# A nanobody against a HypC-family hydrogenase chaperone

The surface this nanobody covers is a group of β-strands and the short loops joining them, where exposed hydrophobic and aromatic side chains lie beside charged ones. It belongs to a bacterial HypC/HybG/HupF family hydrogenase formation chaperone. Every structure and outcome here comes from computation, and none from an experiment.

Target sequence: MCLGVPGKIVDIYEKSSLRMGKVDFSGVTREACLEYVPDAQIGDYTVIHVGFAISLLSEEEAMASLETLREIVDLEDELGLNDPISGQTSTNQSTS

Starting nanobody (VHH): EVQLVESGGGLVQAGGSLRLSCAASGFTFIILGMTWYRQAPGKEREWVAAILRDGFLYYADSVKGRFTISRDNSKNTVYLQMNSLKPEDTAVYYCNVDEDDGDGGIDPYWGQGTQVTVSS

Predicted structure:
């Protein structure tokens, strides 16, 4: 699942005497156990690990985490754009 | 059919130790995690310690440094080593198993509980 990616709690309910919730990850919803974060409420952000919500995040913390993940993806794209992919020699410039 | 067999409870003096066991069998899908809960008379049930499928460990603040959860994968058995016990640890301890239901959801199961009593 989305380990380390924060999701937003959109529903809370009881199942077999456990506090459970549905967590939205940018349109993908997953069920999770909320017992480890008893203060969780709908609208809170959480990190889920193996089906268990393990921490609550402020909206600010969640947005910062998402921005960090986006920066990592952007960096990988930038490095990939700099890799020599083919042996084209038309306007080839080594190094530079 | 899922079965959970808890053992290891008993009476112990403050400062003592106990080791609880929870053996799980009969599951159809993957066990996502095993959690110890406890409930003292007149109090709400609270989680204590968990071990997840990937080995991640999680502890309630009230037991950190005193309790250790571990697993024997060959036996599908989880242990809770309880050291430096306090009268406040007196409770019925329940094993809970969360099974992946094969469809993105979670099926929880409970044991019958084992009594832990810590005398001063």
């Amino acid at each position: 699942m989305c380990l380390g990616v924060p999701g937003k709690i959109v529903d809370i309910y009881e199942k077999s005497s456990l506090r459970m919730g549905k967590v939205d990850f940018s349109g993908v919803t997953r069920e999770a156990c909320l017992e480890y974060v008893p203060d969780a409420q709908i609208g809170d952000y959480t990190v889920i690990h193996v089906g268990f919500a393990i921490s609550l995040l402020s909206e600010e913390e969640a947005m910062a985490s998402l921005e960090t993940l986006r920066e990592i993806v952007d960096l990988e794209d930038e490095l990939g754009l700099n890799d020599p992919i083919s042996g084209q020699t038309s306007t080839n410039q080594s190094t530079s | 059919e899922v079965q959970l067999v808890e053992s290891g409870g008993g009476l112990v003096q403050a400062g003592g130790s106990l080791r609880l066991s929870c053996a799980a069998s009969g599951f159809t899908f993957i066990i996502l995690g095993m959690t110890w809960y406890r409930q003292a008379p007149g109090k709400e049930r609270e989680w204590v310690a968990a071990i997840l499928r990937d080995g991640f460990l999680y502890y309630a603040d009230s037991v950190k440094g005193r309790f250790t959860i571990s697993r024997d994968n060959s036996k599908n058995t989880v242990y809770l080593q309880m050291n430096s016990l306090k009268p406040e640890d007196t409770a019925v301890y329940y094993c809970n198993v969360d099974e992946d239901d094969g469809d993105g959801g979670i099926d929880p199961y409970w044991g019958q509980g084992t009594q832990v009593t810590v005398s001063s």

Residues are numbered sequentially along each chain, without an antibody numbering scheme. Each step makes one or more replacements in the template, meaning the best design so far, and is compared with it.

In the starting model, the target's Y36 is surrounded by nanobody residues T35, W47, A50 and Y58. The nanobody's L32, L52, D54, F56 and D98 cover a patch formed by target H49, V50 and F52. From CDR3, I106 and P108 lie against the region around target K15, L18, M20 and E31. Framework residues Y37, R45 and W110 extend the interface over target S16 to L18 and E35.

## CDR1 and CDR2 around the target's V50 and Y36

Step 1 combines L32→Y in CDR1 with G104→S in CDR3, and predicted binding is greatly reduced. In the template, L32 rests on the target's V50 and G104 only grazes target E31. The variant cannot be placed reliably, so its contacts are unknown. A tyrosine hydroxyl may suit the nonpolar valine poorly, or serine may restrict a loop that needs glycine's flexibility.

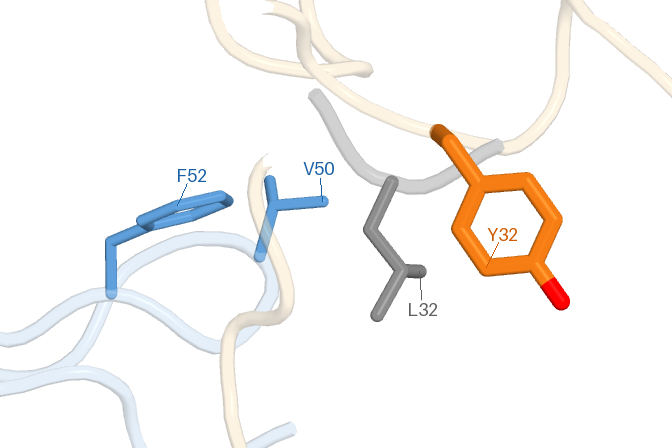
L32→Y laid onto the earlier pose near target V50 and F52, with the old side chain gray, the new one orange and target residues blue. In every panel, a dashed line is a polar contact in that particular model; the discussion ignores those that don't recur across predictions.

Step 2 makes Y58→K in CDR2, and the modelled interaction gets much weaker. The tyrosine lies against target Y36 and I54 and hydrogen-bonds to the backbone of I54. With lysine, no dependable pose emerges. Since this is the only replacement, a reasonable inference is that a flexible, charged side chain is a poor partner for these largely nonpolar neighbours.

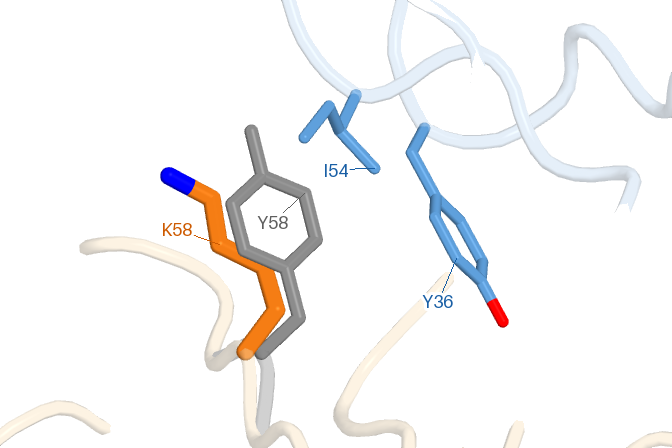
Y58→K laid onto the earlier pose beside target Y36 and I54.

In step 3, L32→W in CDR1 joins A50→I and D54→L in CDR2, and the variant scores far below the template. The original residues touch target V50, Y36 and H49 respectively, with D54 hydrogen-bonding to the histidine. The model finds no convincing arrangement for the variant. Leucine cannot supply that hydrogen bond, and the other two replacements add bulk where there may be little room.

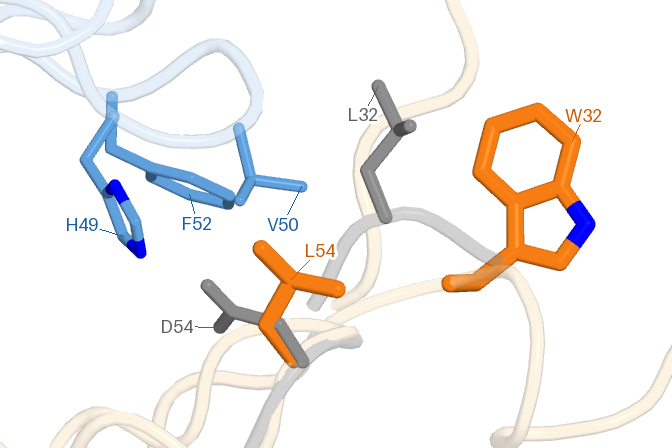
D54→L and L32→W laid onto the earlier pose near target H49, V50 and F52.

Step 4 tests G33→L alone in CDR1, which is expected to reduce affinity. The glycine makes only glancing contact with the target's F52. Leucine might seem a natural partner for that ring, but the variant's placement is uncertain. The position may lack space for a side chain, or may need a backbone shape that glycine adopts more easily.

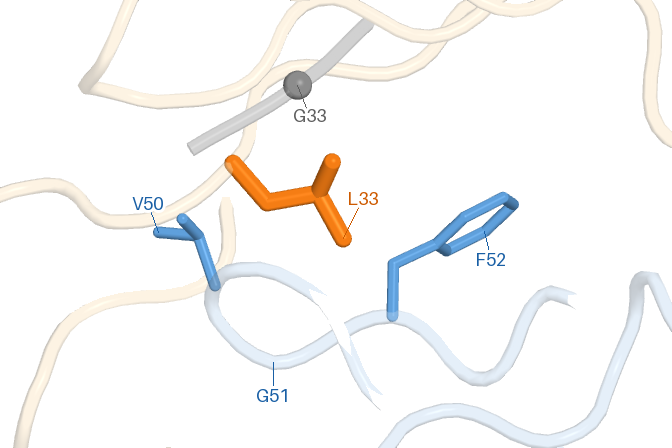
G33→L beside target V50, G51 and F52.

## CDR3 near the target's K15, and CDR2 near F52

Step 5, I106→K in CDR3, is predicted to impair binding severely. The isoleucine fits against target M20, A32 and G51, while its backbone hydrogen-bonds to target K15 and E31. The lysine variant has no trustworthy pose. Lysine could in principle keep the backbone bonds, so the likelier problem is a charge placed in a nonpolar niche, close to the target's own K15.

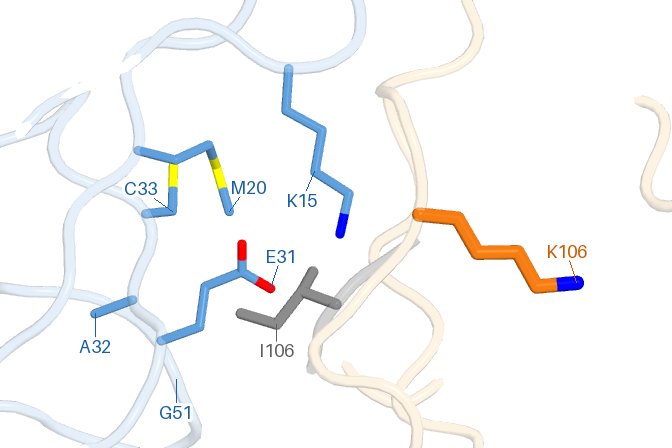
I106→K laid onto the earlier pose among target K15, M20, E31, A32, C33 and G51.

With G33→I in CDR1 and P108→Q in CDR3, step 6 scores well below the template. G33 sits at the edge of target F52, and P108 nestles against target K15, S16 and L18. The new complex is too uncertain to read. Crowding at position 33 would agree with step 4, although giving up the rigid, nonpolar proline ring could matter as much.

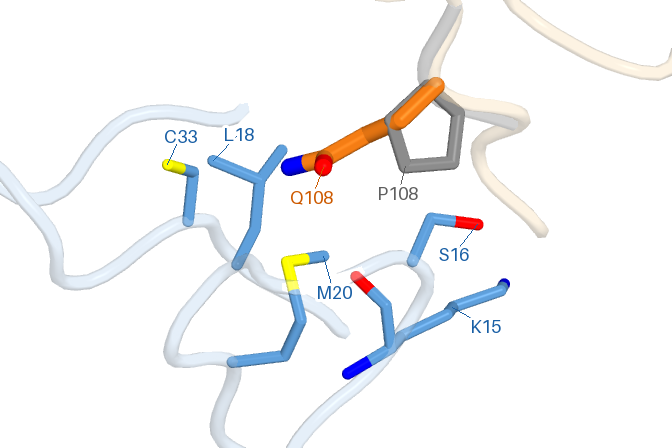
P108→Q laid onto the earlier pose near target K15, S16 and L18.

Step 7 brings together L32→P, L52→H and D107→E, one in each CDR, and predicted binding falls sharply. The two leucines share the target's V50, and L52 also reaches target H49 and F52, whereas D107 only brushes target K15. No reliable pose is obtained. Proline may distort CDR1 and histidine makes a greasy contact more polar, but their effects cannot be separated from that of the longer acid.

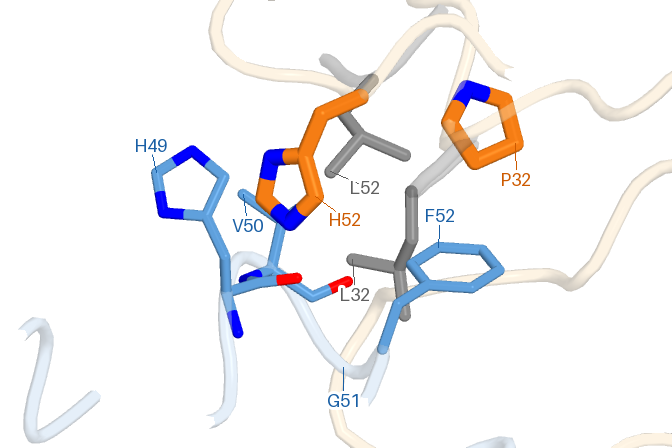
L52→H and L32→P laid onto the earlier pose by target H49, V50, G51 and F52.

Step 8 carries L32→F, L52→V and G105→K, again across the three CDRs, and is expected to reduce affinity greatly. The leucine contacts around target V50 are again involved, along with a glycine that skims target E31. The model does not settle on a binding mode. Valine may be too short to span the patch as L52 does, and lysine may disturb the CDR3 turn, but no single replacement can be blamed.

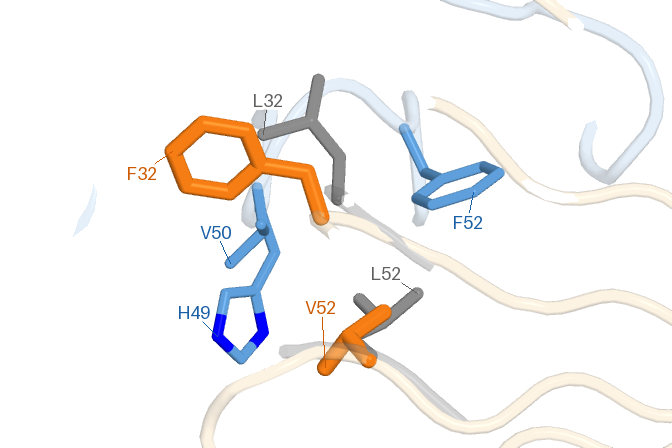
L52→V and L32→F near target H49, V50 and F52.

In step 9, T35→I in CDR1, L52→M in CDR2 and P108→E in CDR3 make the modelled interaction far weaker. The nanobody's T35 both touches and hydrogen-bonds to target Y36, and isoleucine has no hydroxyl for that bond. Methionine changes the shape presented to target F52, while glutamate puts a charge where proline meets target L18. Without a credible pose these explanations remain possibilities. The starting design is still the template.

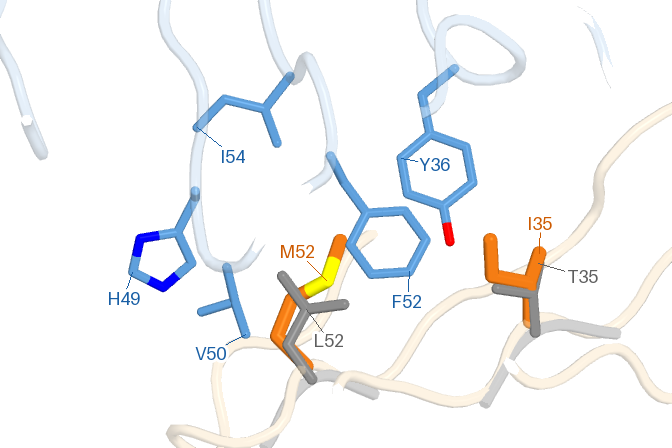
L52→M and T35→I laid onto the earlier pose near target Y36, H49, V50, F52 and I54.

## The target's I54 edge and the area between L18 and F52

Step 10 makes Y58→I in CDR2, and predicted binding is improved. Isoleucine stays against target Y36 but gives up the tyrosine's packing and backbone hydrogen bond with target I54. The nanobody's F56 now touches I54, while its R45 loses a salt bridge to target E35. These contacts do not fully explain the gain. Taken with step 2, they suggest that position 58 benefits from a compact nonpolar side chain and can do without the hydroxyl. This variant becomes the template.

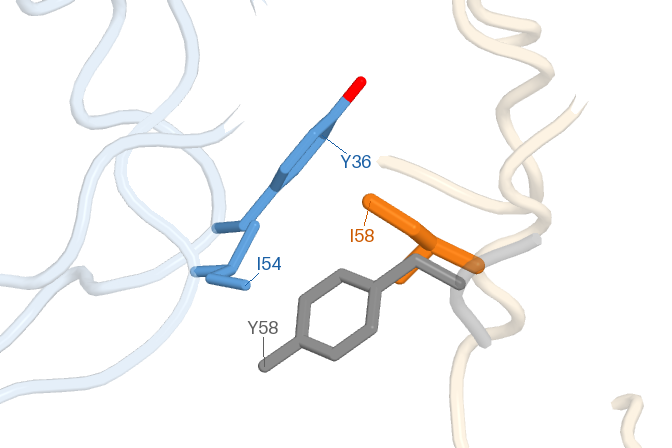
Y58→I beside target Y36 and I54.

Step 11 combines R53→H in CDR2 with D98→Y and I106→V in CDR3, and scores below the template. Histidine, like arginine, hardly reaches target V50. Tyrosine extends the contact at position 98 from target F52 to L18 and C33, and the salt bridge between nanobody R45 and target E35 returns. However, V106 keeps only its backbone bonds and loses the packing on target M20, A32 and G51. The nanobody's D101 also approaches the like-charged target E31. Underfilling the niche at 106 plausibly outweighs the added contacts.

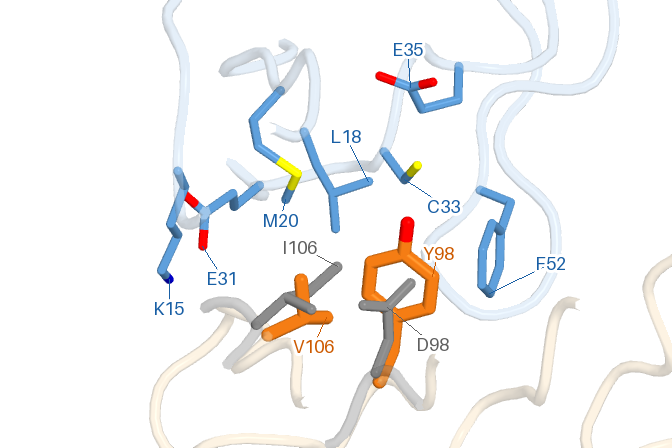
I106→V and D98→Y with target K15, L18, M20, E31, C33, E35 and F52.

Step 12 introduces F29→G, R53→L and D98→I, one per CDR, and the modelled interaction gets stronger. Nanobody position 29 has no lasting contact before or after, and position 53 remains at the fringe of target V50. The clearest change is at 98, where isoleucine reaches target L18 and C33 as well as F52. Nanobody I106 gains contact with target E31, while G104 loses a backbone hydrogen bond to it. Exchanging an acid for a hydrocarbon on this nonpolar surface is the likeliest benefit, though it is not tested alone. All three replacements enter the template.

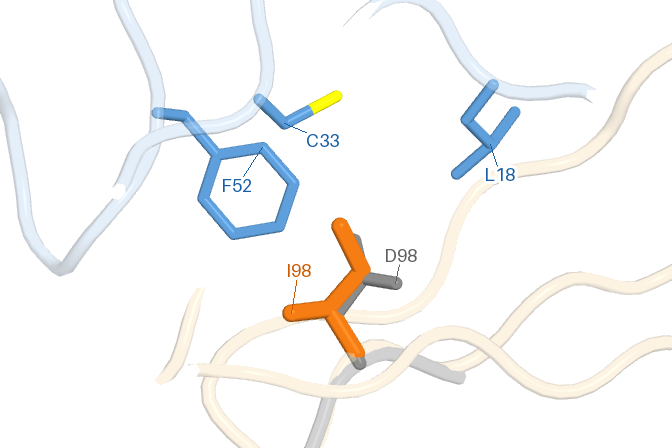
D98→I against target L18, C33 and F52.

Step 13 pairs D54→N in CDR2 with P108→S in CDR3, and predicted binding is strongly reduced. D54 hydrogen-bonds to target H49, and P108 covers target K15, S16 and L18. The variant yields no dependable complex. Asparagine keeps the aspartate's size but removes its charge, while serine offers less nonpolar surface and less rigidity than proline. Either difference could account for the result.

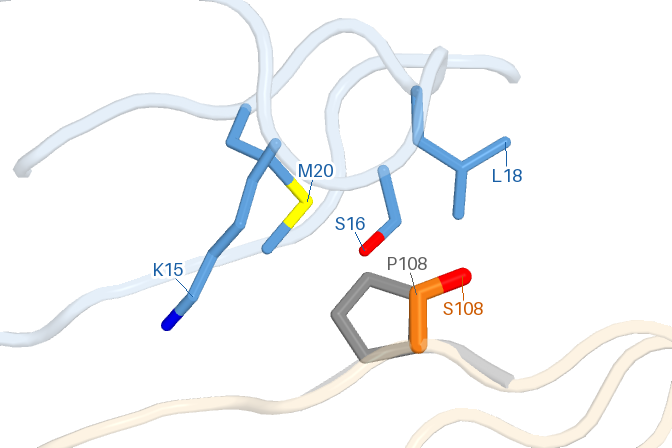
P108→S laid onto the earlier pose near target K15, S16, L18 and M20.

## The target's V28–E31 strand and the neighbouring contacts

Step 14, L32→F in CDR1 with G104→R in CDR3, is expected to enhance affinity. In the template, L32 now only skims target V50, G51 and F52, whereas phenylalanine settles onto V50 and G51. G104 has no persistent contact, but arginine lies along target V28 and R30 and forms a backbone-to-backbone hydrogen bond with target E31. Nanobody I106 picks up target C33 as I98 lets go of C33 and L18.

The added packing and backbone pairing appear to outweigh the like charges that come close, nanobody R104 to target R30 and nanobody D101 to target E31. Both replacements are kept, with neither credited alone. L32→F also appears in step 8, so its value may depend on the surrounding residues.

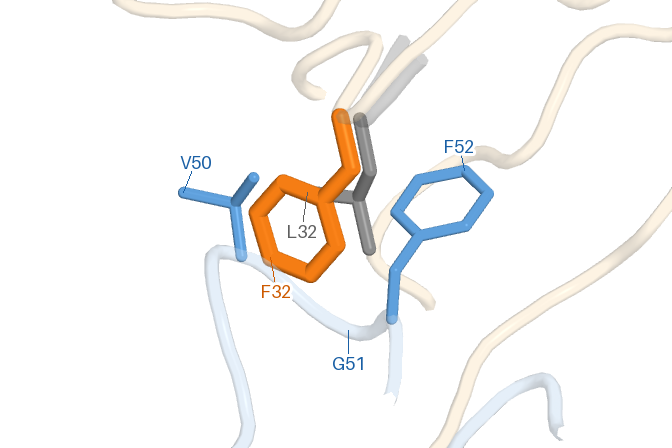
L32→F beside target V50, G51 and F52.

Step 15 tries L53→F in CDR2 and G105→D in CDR3, and scores far below the template. L53 rests on target V50 in this template, and phenylalanine makes only a faint contact there. The new aspartate forms a salt bridge with target K22 but also presses against the negatively charged target E31. Nanobody D101 moves away from E31, R104 loses target V28, and I106 loses target C33. Repulsion and a shifted loop may cost more than the salt bridge provides.

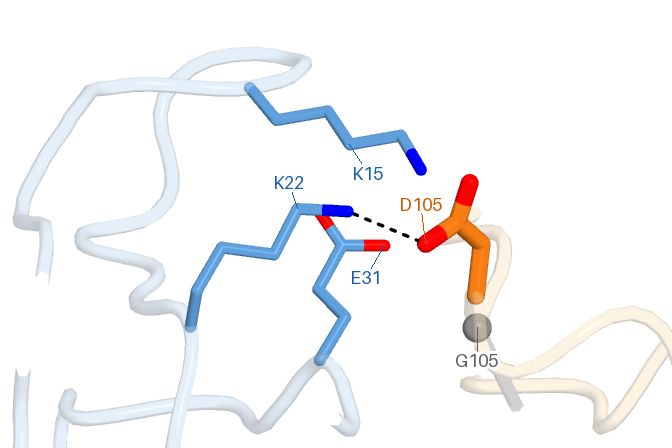
G105→D near target K15, K22 and E31.

In step 16, G33→V in CDR1 and N96→W in CDR3 are predicted to impair binding substantially. Both enlarge a marginal contact, valine with target F52 and tryptophan with target L18 and E35, but the nanobody shifts its pose. Its Y37 and W47 gain hydrogen bonds to target E35 and the Y36 backbone respectively, and I98 regains target L18. Meanwhile its F32 leaves target G51, Y37 leaves target L18, and R45 loses its bond to the target's S17 backbone. The extra bulk seems to displace an existing fit, consistent with the other replacements at position 33.

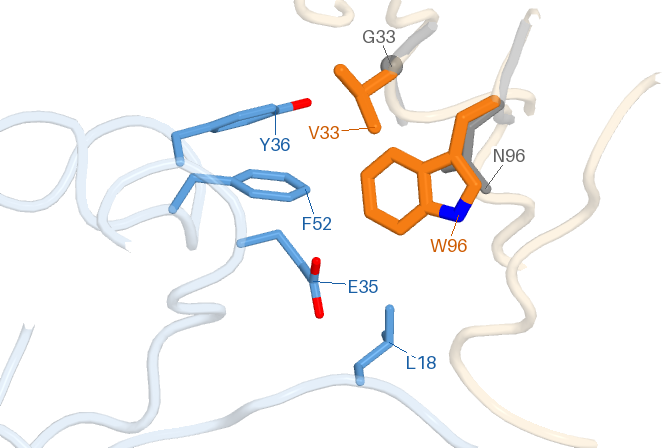
N96→W and G33→V near target L18, E35, Y36 and F52, with the old binder laid onto the new pose.

Step 17 restores two starting residues in CDR3, I98→D and R104→G, and the modelled interaction gets much weaker. Aspartate still touches target F52, but puts a charge against the ring. Glycine loses the arginine's packing on target V28 and R30 and its backbone bond with target E31. Nanobody F32 loses target G51, and I106 trades target C33 for G51. The result supports I98 and R104 as a pair, without dividing the credit.

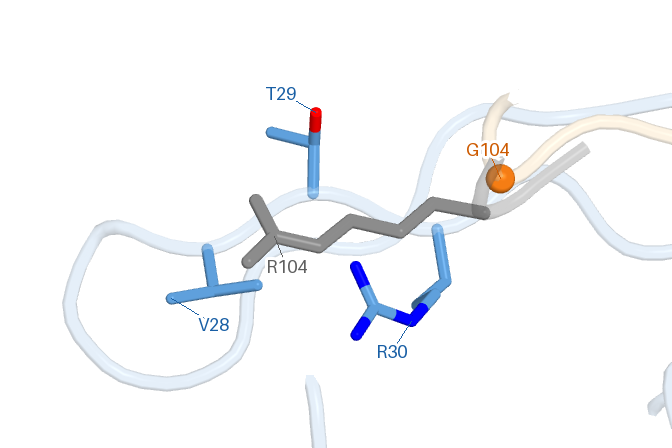
R104→G beside target V28, T29 and R30.

Step 18 combines F32→Y in CDR1 with D107→Y and P108→F in CDR3, and a large loss of affinity is expected. In the template, F32 covers target V50 and G51, D107 forms a salt bridge with target K15, and P108 fits against target K15, S16 and L18. The variant cannot be positioned with confidence. Tyrosine at 107 cannot make the salt bridge, and adjacent aromatic rings may overfill this part of the interface. The hydroxyl at 32 is also suspect, as in step 1.

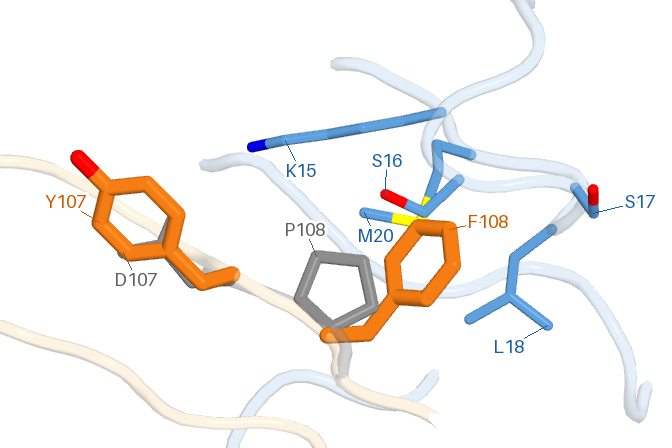
P108→F and D107→Y laid onto the earlier pose near target K15, S16, S17, L18 and M20.

Step 19 reverts one position in each CDR, with F32→L, L53→R and R104→G, and predicted binding is reduced. Positions 32 and 53 retain only light contact around target V50, and position 104 disengages from the target strand. Nanobody I98 recovers target L18 and C33, I106 loses C33, and D101 leaves target E31. The decline is smaller than in step 17, which also removes R104. That hints that I98 is valuable, although the variants differ at 32 and 53 too.

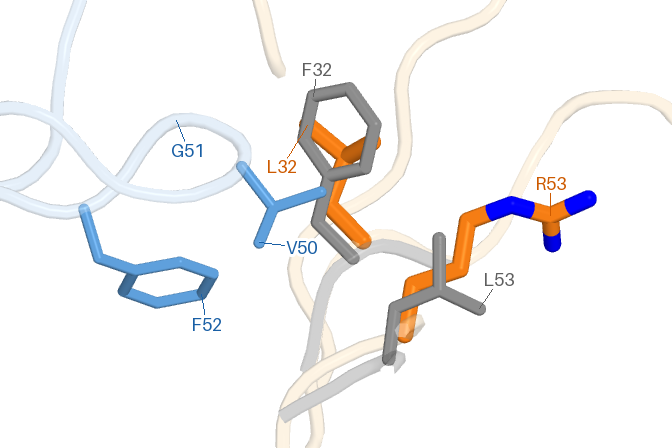
F32→L and L53→R near target V50, G51 and F52.

## The whole interface

The best design is the template from step 14, carrying F29→G, L32→F, R53→L, Y58→I, D98→I and G104→R. It scores far above the starting nanobody, and its predicted interface is moderately confident.

Final sequence: EVQLVESGGGLVQAGGSLRLSCAASGFTGIIFGMTWYRQAPGKEREWVAAILLDGFLIYADSVKGRFTISRDNSKNTVYLQMNSLKPEDTAVYYCNVIEDDGDRGIDPYWGQGTQVTVSS

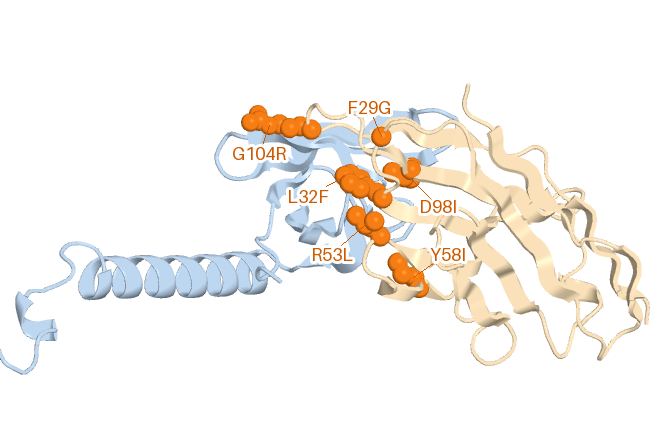
The final complex, with the target pale blue, the nanobody pale orange and the side chains that differ from the start shown as orange spheres.

## What this target wants from a binder

The predictions favor well-fitted nonpolar side chains over the target's V50, G51 and F52, supplied here by nanobody F32, L52, L53 and I98. At target Y36 they favor isoleucine at nanobody position 58, alongside the retained T35, W47 and A50. Isoleucine at nanobody position 106 suits the niche by target M20 and A32, and P108 and W110 cover the area around target L18. Positions 58 and 106 have the most direct evidence, since each is changed on its own.

The favored design surrounds this packing with polar contacts. Nanobody T35 bonds to target Y36, D54 to target H49, and D107 to target K15. The backbones of R104 and I106 bond to target E31, while the long R104 side chain lies across target V28 and R30. The framework's Y37 packs on target L18 and E35, and R45 bonds to the target's S17 backbone.

The predictions disfavor lysine at nanobody positions 58 and 106, and larger residues in place of G33. More tentatively, because the replacements come in groups, they disfavor replacing L52, D54 or P108, shortening I106, placing tyrosine at 32, or putting an acid at 98 or 105. Added bulk or a new salt bridge appears to help little when it disturbs the packing already in place.